The surface this nanobody covers on its target, a SnoaL-like domain-containing protein from Streptosporangiales, is made largely of loops, with parts of helices and strands among them. It offers aromatic and aliphatic side chains, scattered charges and exposed backbone. All structures and binding effects described here are computed predictions, and none has been measured.

Target sequence: MKEHMMSREVAKEPRDLSRLFFERVNAGDVGGVVELFEPDAVSRFPDGTLAVGHDQLRAAFEELVASGVEFSAVDDRPSLVNGDLAMTSRHLPIGDVPVEVARRQADGSWRWVLDWANVLTS

Starting binder sequence: QVQLVESGGGLVQPGGSLRLSCVDSRSLNSFSVMNWYRQAPGKERELVAALISDSNTRYADSVKGRFTISRDNAKNTVYLQMRDLKPEDTAVYYCNLYVNGYPVKDPWGQGTQVTVSS

Folding the sequences together gives this model.
Amino acid sequence: MKEHMMSREVAKEPRDLSRLFFERVNAGDVGGVVELFEPDAVSRFPDGTLAVGHDQLRAAFEELVASGVEFSAVDDRPSLVNGDLAMTSRHLPIGDVPVEVARRQADGSWRWVLDWANVLTS
Amino acid sequence: QVQLVESGGGLVQPGGSLRLSCVDSRSLNSFSVMNWYRQAPGKERELVAALISDSNTRYADSVKGRFTISRDNAKNTVYLQMRDLKPEDTAVYYCNLYVNGYPVKDPWGQGTQVTVSS
């Protein structure tokens, strides 16, 4: 019975979100990637285009996973947390600084609500 | 598996120009940031140029003002236009893919050789 009840790990801390994102993309788990976002989340991609909500996020991540791209890990900077909101970020090797806003869910897990691929873009 | 194919290298005299091309076998332009790196003999691979968006480009100090990175979305191709080439630009040039800012595992192909000599 336990083997039939295995569920996806939830993000217990804000920093778990980026780790889970890369693990799930690398595993081809589009549904699991989308679950890291709230249903109405907004992502701004590096080219400036937006994905609004789970349907658009799913379509974007289906394309990404279908490409067979595998990611290298990048450690998060310390999260900034205030109650049920957190900012997550990391400094990438090319100098980009992605920043996200996460929100604590009723079960105590975290999900992204806003995702800006590089806040240094003009 | 990501497959990036570089082309356009060759032998050129100092002061000359070359245009390198990088074609991605996958259509990742809405997520992807494509970069150029180079590796000279005996040196570490270094970032040359990054195209984050049409209005957000970055260059190594050593090539700023001489090299221009651009893309043609219709051809799924990123270019490195190199002008005023110098002997120190001699290297193997690689394109590289970052997706949503994150580096992709094992993104390196064979590269394209640029040789600047008189």

Numbering runs sequentially along each chain and follows no antibody scheme. In the starting model, the binder's CDR3 loop runs along target residues Val69 to Val74, while CDR1 meets target Phe45 and CDR2 reaches target Thr121. Each candidate is built on, and compared with, the best design so far, called the parent.

S30G removes the side chain of a CDR1 serine that only grazes the target around Asp47 and Glu63. The S30G variant is predicted to be a stronger binder than the parent, and the substitution is carried forward. Binder Gly30 forms a backbone-to-backbone hydrogen bond with target Asp47, and binder Asn100 gains contact with target Phe45. Glycine's small size and flexibility probably let the two backbones meet.

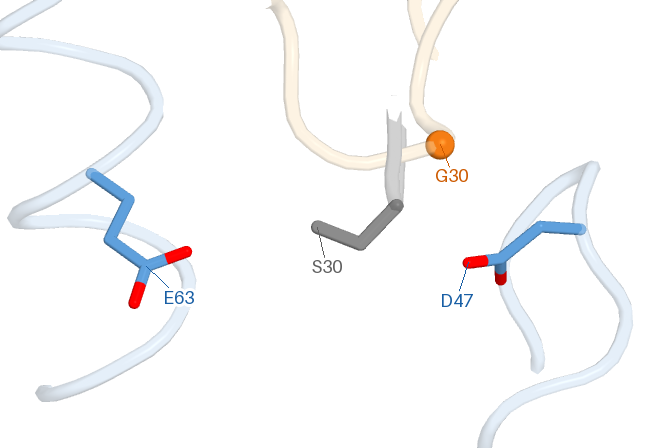
S30G beside target Asp47 and Glu63, with the old side chain in gray, the new residue in orange and the target's residues in blue. Each close-up shows one of several predicted models, with close polar atoms joined by dashes; only those that persist from model to model count as bonds in the text.

F31N puts a polar amide in place of the CDR1 ring that rests on target Phe45, Ala60 and Leu64. Predicted binding under F31N is impaired. The variant cannot be placed reliably on the target, but asparagine is plausibly a poor partner for this hydrophobic patch.

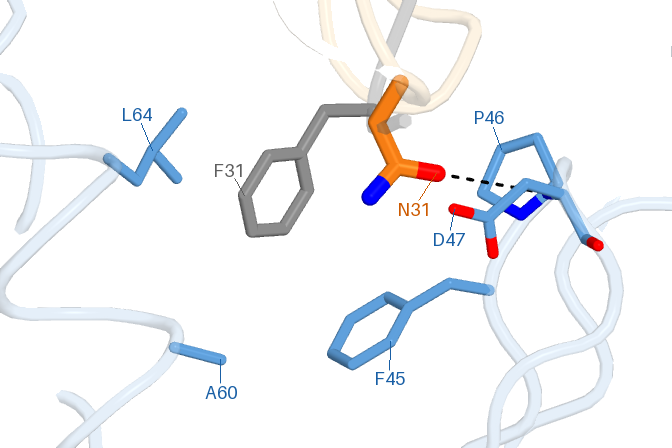
F31N with target Phe45, Ala60 and Leu64.

Y102W enlarges a CDR3 tyrosine that sits among target Phe21, Phe22, Phe71 and Arg90 and hydrogen-bonds to target Glu100. The model suggests that Y102W disfavors complex formation. No dependable pose emerges. Tryptophan keeps the aromatic character, so its larger shape may be what fits this pocket badly.

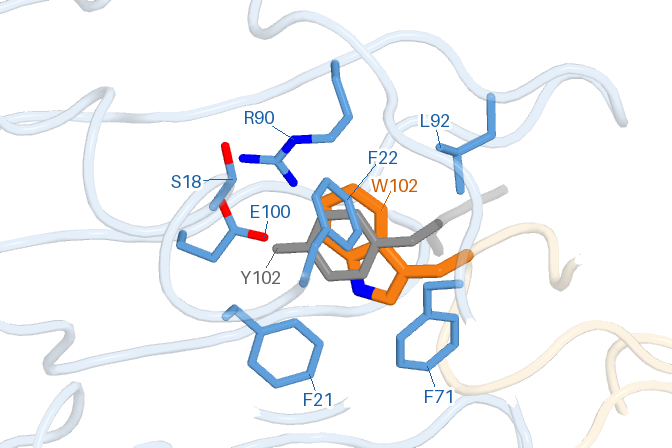
Y102W among target Phe21, Phe22, Phe71, Arg90 and Glu100.

F31K brings a positive charge to the binder position covering target Phe45, Ala60 and Leu64. The computed call on F31K is worse. The lysine merely brushes target Asp47, and binder Gly30 loses its backbone bond to that residue, although binder Val99 gains contact with target Leu64. A nearby opposite charge apparently does not repay the lost hydrophobic cover.

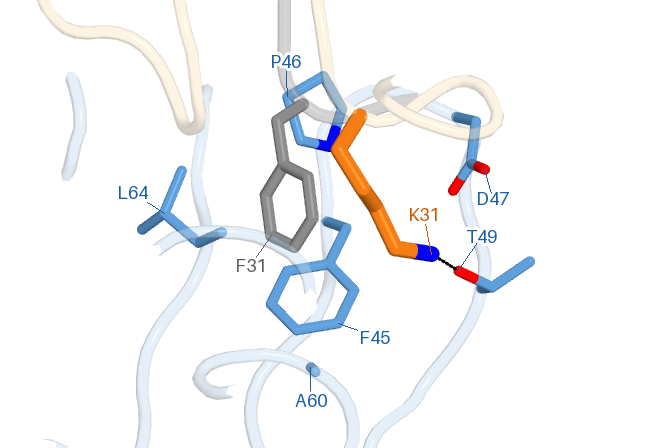
F31K near target Phe45, Asp47, Ala60 and Leu64.

F31V offers the same target patch a small, branched hydrocarbon instead of the ring. This variant is expected to bind more weakly than the parent. Its placement is uncertain, but the result suggests that hydrophobicity alone is insufficient and that reach or a flat face also matters.

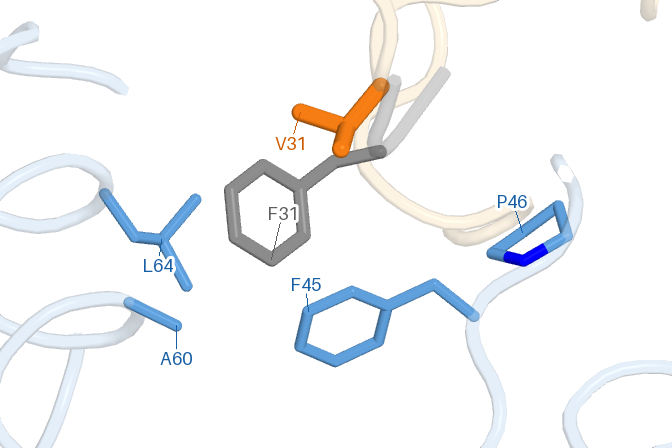
F31V with target Phe45, Pro46, Ala60 and Leu64.

V104M lengthens a CDR3 valine that lies against target Val69 and Phe71 while its backbone hydrogen-bonds to target Ser72. Modelled binding under V104M is impaired, and the new contacts cannot be assigned. Valine favors an extended backbone, so it may hold this stretch against the target better than flexible methionine does.

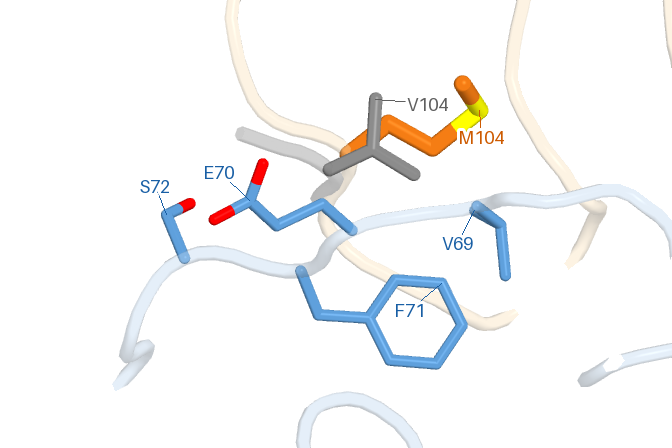
V104M alongside target Val69, Glu70, Phe71 and Ser72.

V99S and V104I together replace two binder valines that both touch target Val69 and Phe71. The pair is predicted to strongly disfavor complex formation, and no trustworthy pose results. Serine gives up hydrophobic surface and isoleucine adds bulk, either of which could be costly, but their effects cannot be separated.

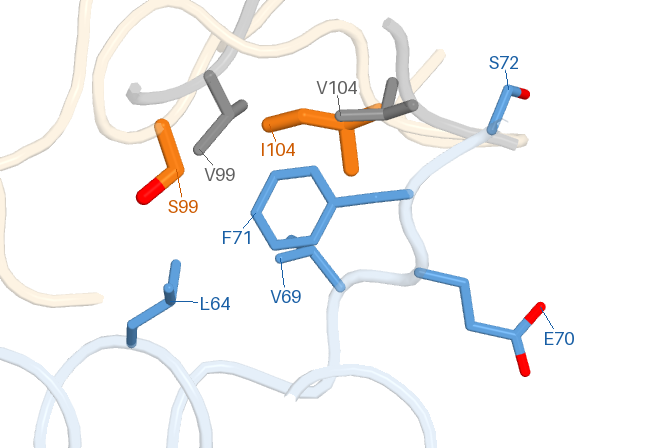
V99S and V104I with target Leu64, Val69, Phe71 and Ser72.

R26G removes a CDR1 arginine that only skims target Ser67, Gly68 and Val69. For R26G, the computed call is worse, with the binding geometry unresolved. Such light contacts do not explain the loss, though glycine might loosen the loop.

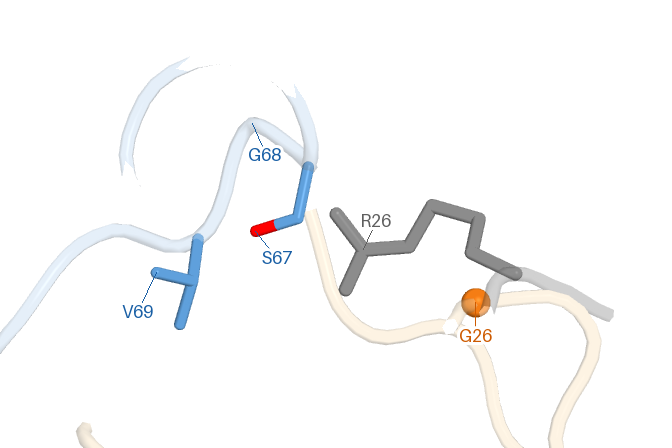
The R26G variant laid onto the parent's pose, near target Ser67, Gly68 and Val69.

Y102E substitutes an acid for the binder ring enclosed by target Phe21, Phe22, Phe71 and Arg90. The Y102E variant is a weaker binder than the parent in the prediction, and it has no well-defined pose. Burying a carboxylate among aromatic rings probably costs more than any attraction to target Arg90 returns.

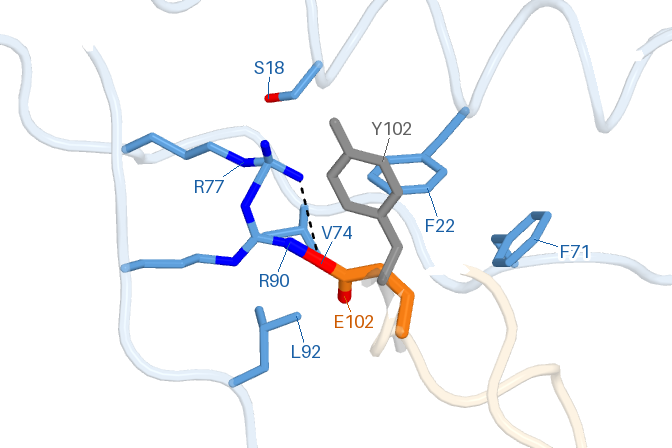
Y102E with target Phe22, Phe71, Arg77 and Arg90.

F31L and Y102L exchange two binder rings for leucines, one at the target's Phe45 patch and one in the pocket around target Phe21 and Phe71. Predicted binding is severely impaired, and the model settles on no reliable arrangement. This fits a preference for aromatic shape, although neither substitution can be blamed individually.

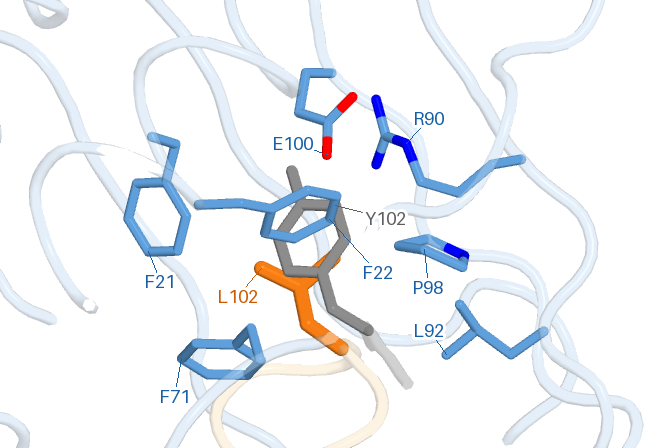
Y102L among target Phe21, Phe22, Phe71 and Arg90.

Y102F keeps the binder's ring in that pocket and removes its hydroxyl, giving up the hydrogen bond to target Glu100. Y102F is expected to strongly favor complex formation, and it joins S30G in the parent. Phe102 retains the contacts with target Phe21, Phe22, Phe71 and Arg90 and adds target Ser18 and Val74. Binder Tyr98 also gains a hydrogen bond to target Asp96. The likely lesson is that a buried hydroxyl can cost more, in lost hydration or constrained ring position, than its hydrogen bond earns.

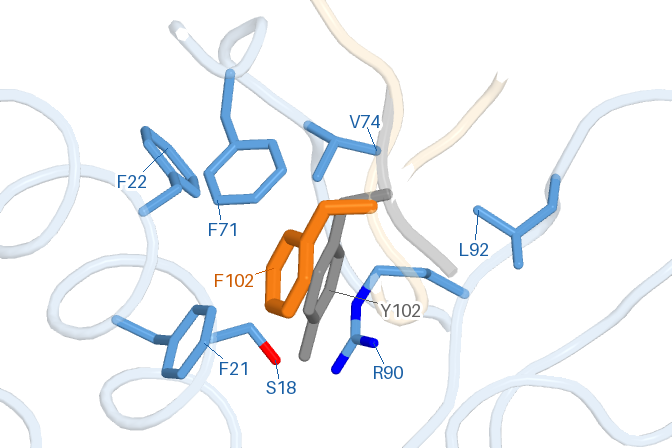
Y102F surrounded by target Ser18, Phe21, Phe22, Phe71, Val74 and Arg90.

G30N adds a side chain to the binder glycine whose backbone bonds to target Asp47. The modelled call on G30N is far worse. Asn30 touches target Asp47 without making that bond, and binder Leu28 leaves target Ser67 while binder Asn35 and Leu47 leave target Ile94. A change at this close approach seems to affect how the whole nanobody sits.

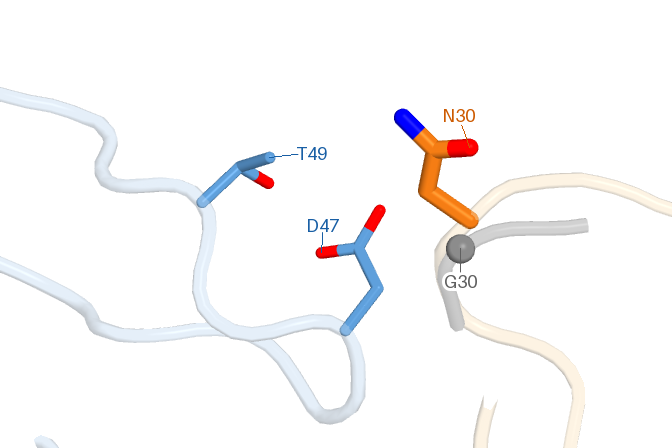
G30N next to target Asp47 and Thr49.

G30F and S32I replace that same glycine and a binder serine in marginal contact with target Pro46. This candidate is predicted to bind far more weakly than the parent. Phe30 reaches target Phe45, Ala60 and Glu63, while Ile32 finds no lasting partner. The binder's backbone bonds from position 30 to target Asp47 and from Gly101 to target Arg90 disappear. Those losses may outweigh the added hydrophobic contact, though each substitution's share is unknown.

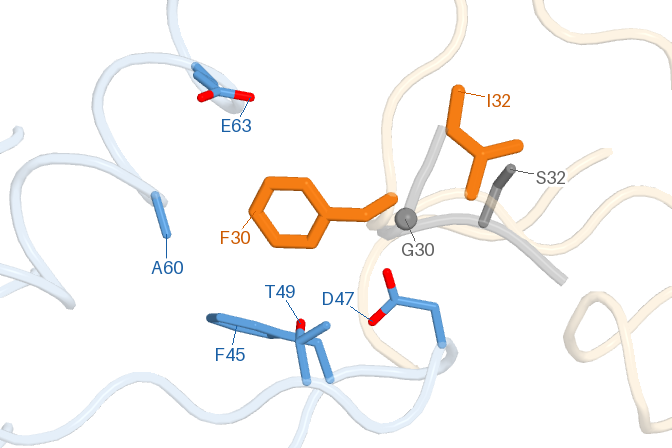
G30F and S32I with target Phe45, Asp47, Ala60 and Glu63.

F31I and G101W alter the binder ring lying on target Phe45, Ala60, Glu63 and Leu64, and the CDR3 glycine whose backbone bonds to target Arg90. Predicted binding is roughly preserved, and the parent stays unchanged. Ile31 keeps only target Ala60. Trp101 retains the backbone bond, contacts target Phe21, Phe45, Phe61, Leu64 and Phe71, and hydrogen-bonds to target Asp115. The binder shifts, and its Gly30 loses the bond to target Asp47. Gains in CDR3 may be offsetting losses in CDR1, but neither substitution is tested alone.

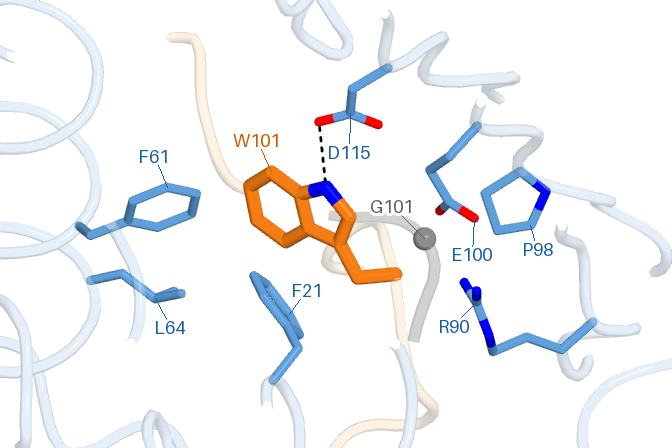
G101W among target Phe21, Phe61, Leu64, Arg90 and Asp115.

G30L places an aliphatic side chain where the binder's backbone meets target Asp47. The model indicates that G30L strongly disfavors complex formation. Leu30 touches target Phe45, but the bond to target Asp47 is gone, as is the one from binder Gly101 to target Arg90. Every side chain tried at position 30, polar or hydrophobic, lacks glycine's backbone bond, which points to a geometric requirement.

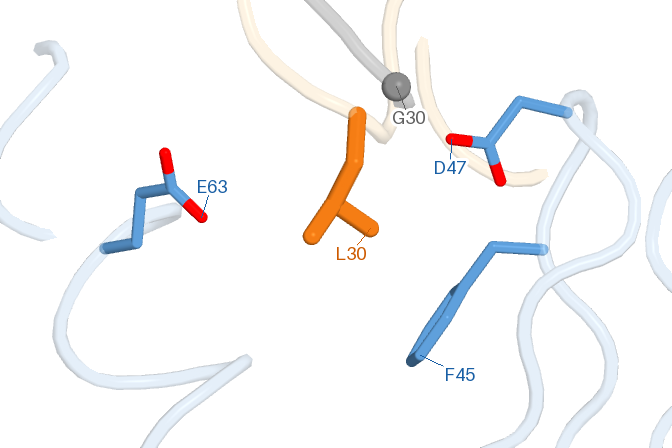
G30L near target Phe45, Asp47 and Glu63.

N100L and P103I change a CDR3 asparagine resting on target Phe45 and a CDR3 proline that touches target Ser72 and Val74 and pairs with the backbone of Ser72. The computed call on the pair is better, and both pass into the parent. Leu100 spans target Phe45 and Leu64, while Ile103 keeps the backbone bond and now meets target Pro93. Target Val69 gains binder Leu28 as a neighbor and loses binder Val99. A closer hydrophobic match with the backbone pairing intact is a plausible reason, though the credit cannot be divided.

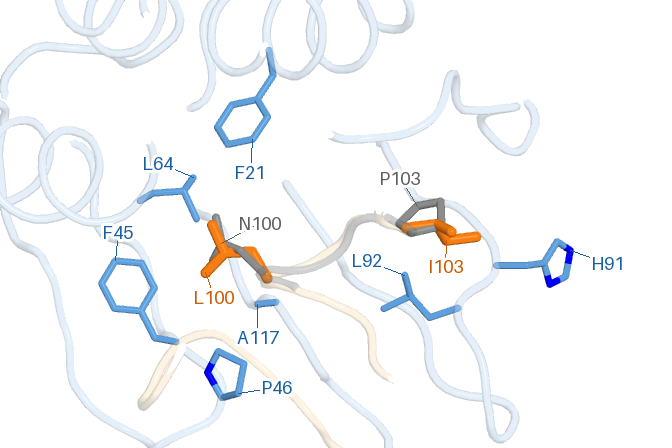
N100L and P103I with target Phe45, Leu64, His91 and Leu92.

G101I and K105F replace the binder glycine bonded to target Arg90 and a lysine that lies along target Glu70 to Ser72, holding Glu70 by both a backbone bond and a salt bridge. The variant is expected to be a far weaker binder than the parent, and its position on the target is unclear. Phenylalanine cannot form the salt bridge, and branched isoleucine may strain the loop. Either could be responsible, but bulk alone at 101 is a doubtful explanation, since tryptophan is accommodated there alongside F31I.

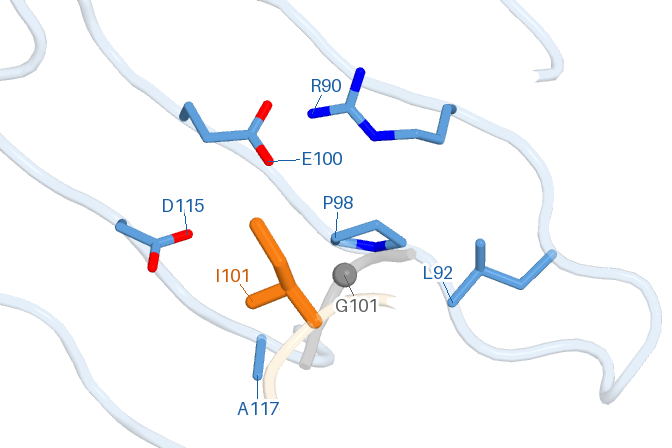
G101I near target Arg90, Leu92, Glu100 and Asp115.

V33N puts a polar amide in place of the CDR1 valine that leans on target Pro46. Modelled binding under V33N is greatly impaired. Asn33 makes only glancing contact with target Pro46 and Asn118. CDR2 contacts also rearrange: binder Ile52 leaves target Thr121 and bonds to target Asn118, while binder Asn56 loses its hydrogen bond to target Thr121. The nonpolar proline ring probably needs a nonpolar partner.

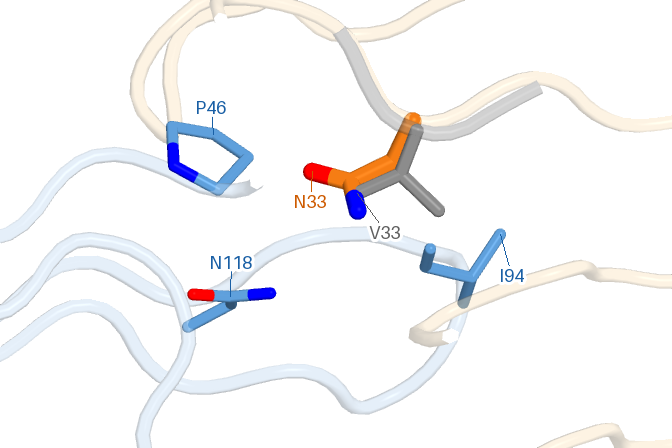
V33N with target Pro46, Ile94 and Asn118.

The best design overall carries S30G, N100L, Y102F and P103I. It is predicted to bind far better than the starting nanobody, and its interface is modelled with confidence.

Final binder sequence: QVQLVESGGGLVQPGGSLRLSCVDSRSLNGFSVMNWYRQAPGKERELVAALISDSNTRYADSVKGRFTISRDNAKNTVYLQMRDLKPEDTAVYYCNLYVLGFIVKDPWGQGTQVTVSS

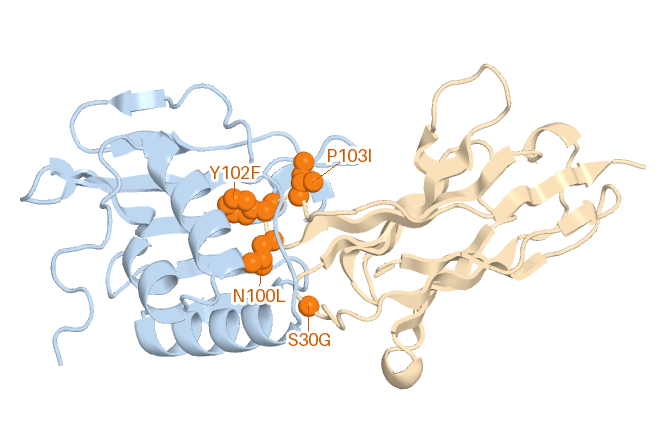
The whole final complex, with the target in pale blue, the binder in pale orange and the side chains that differ from the start as orange spheres.

The predictions favor a binder that combines hydrophobic anchors with backbone hydrogen bonds. In CDR3, position 102 does best with phenylalanine, set against target Ser18, Phe21, Phe71 and Arg90. Around it they favor aliphatic side chains, namely binder Val99, Val104 and the jointly tested Leu100 and Ile103. Binder residues 103 to 105 hydrogen-bond through their backbone to target Ser72 and Glu70, with Lys105 adding a salt bridge. Binder Tyr98 covers target Leu92 to Ile94 and bonds to target Asp96, and CDR2 holds target Leu120 and Thr121, but no alternatives are tested at those positions.

In CDR1, the favored residues are glycine at 30 for the approach to target Asp47, phenylalanine at 31 over target Phe45, Ala60 and Leu64, and valine at 33 against target Pro46. The predictions argue against a side chain at binder position 30, polar or small residues at 31, asparagine at 33, glycine at 26, methionine at 104, and a hydroxyl, acid or larger ring at 102. Tryptophan at 101 remains an open question, because it reaches further into the target's aromatic cluster but is seen only with F31I, in a pairing with no net predicted gain.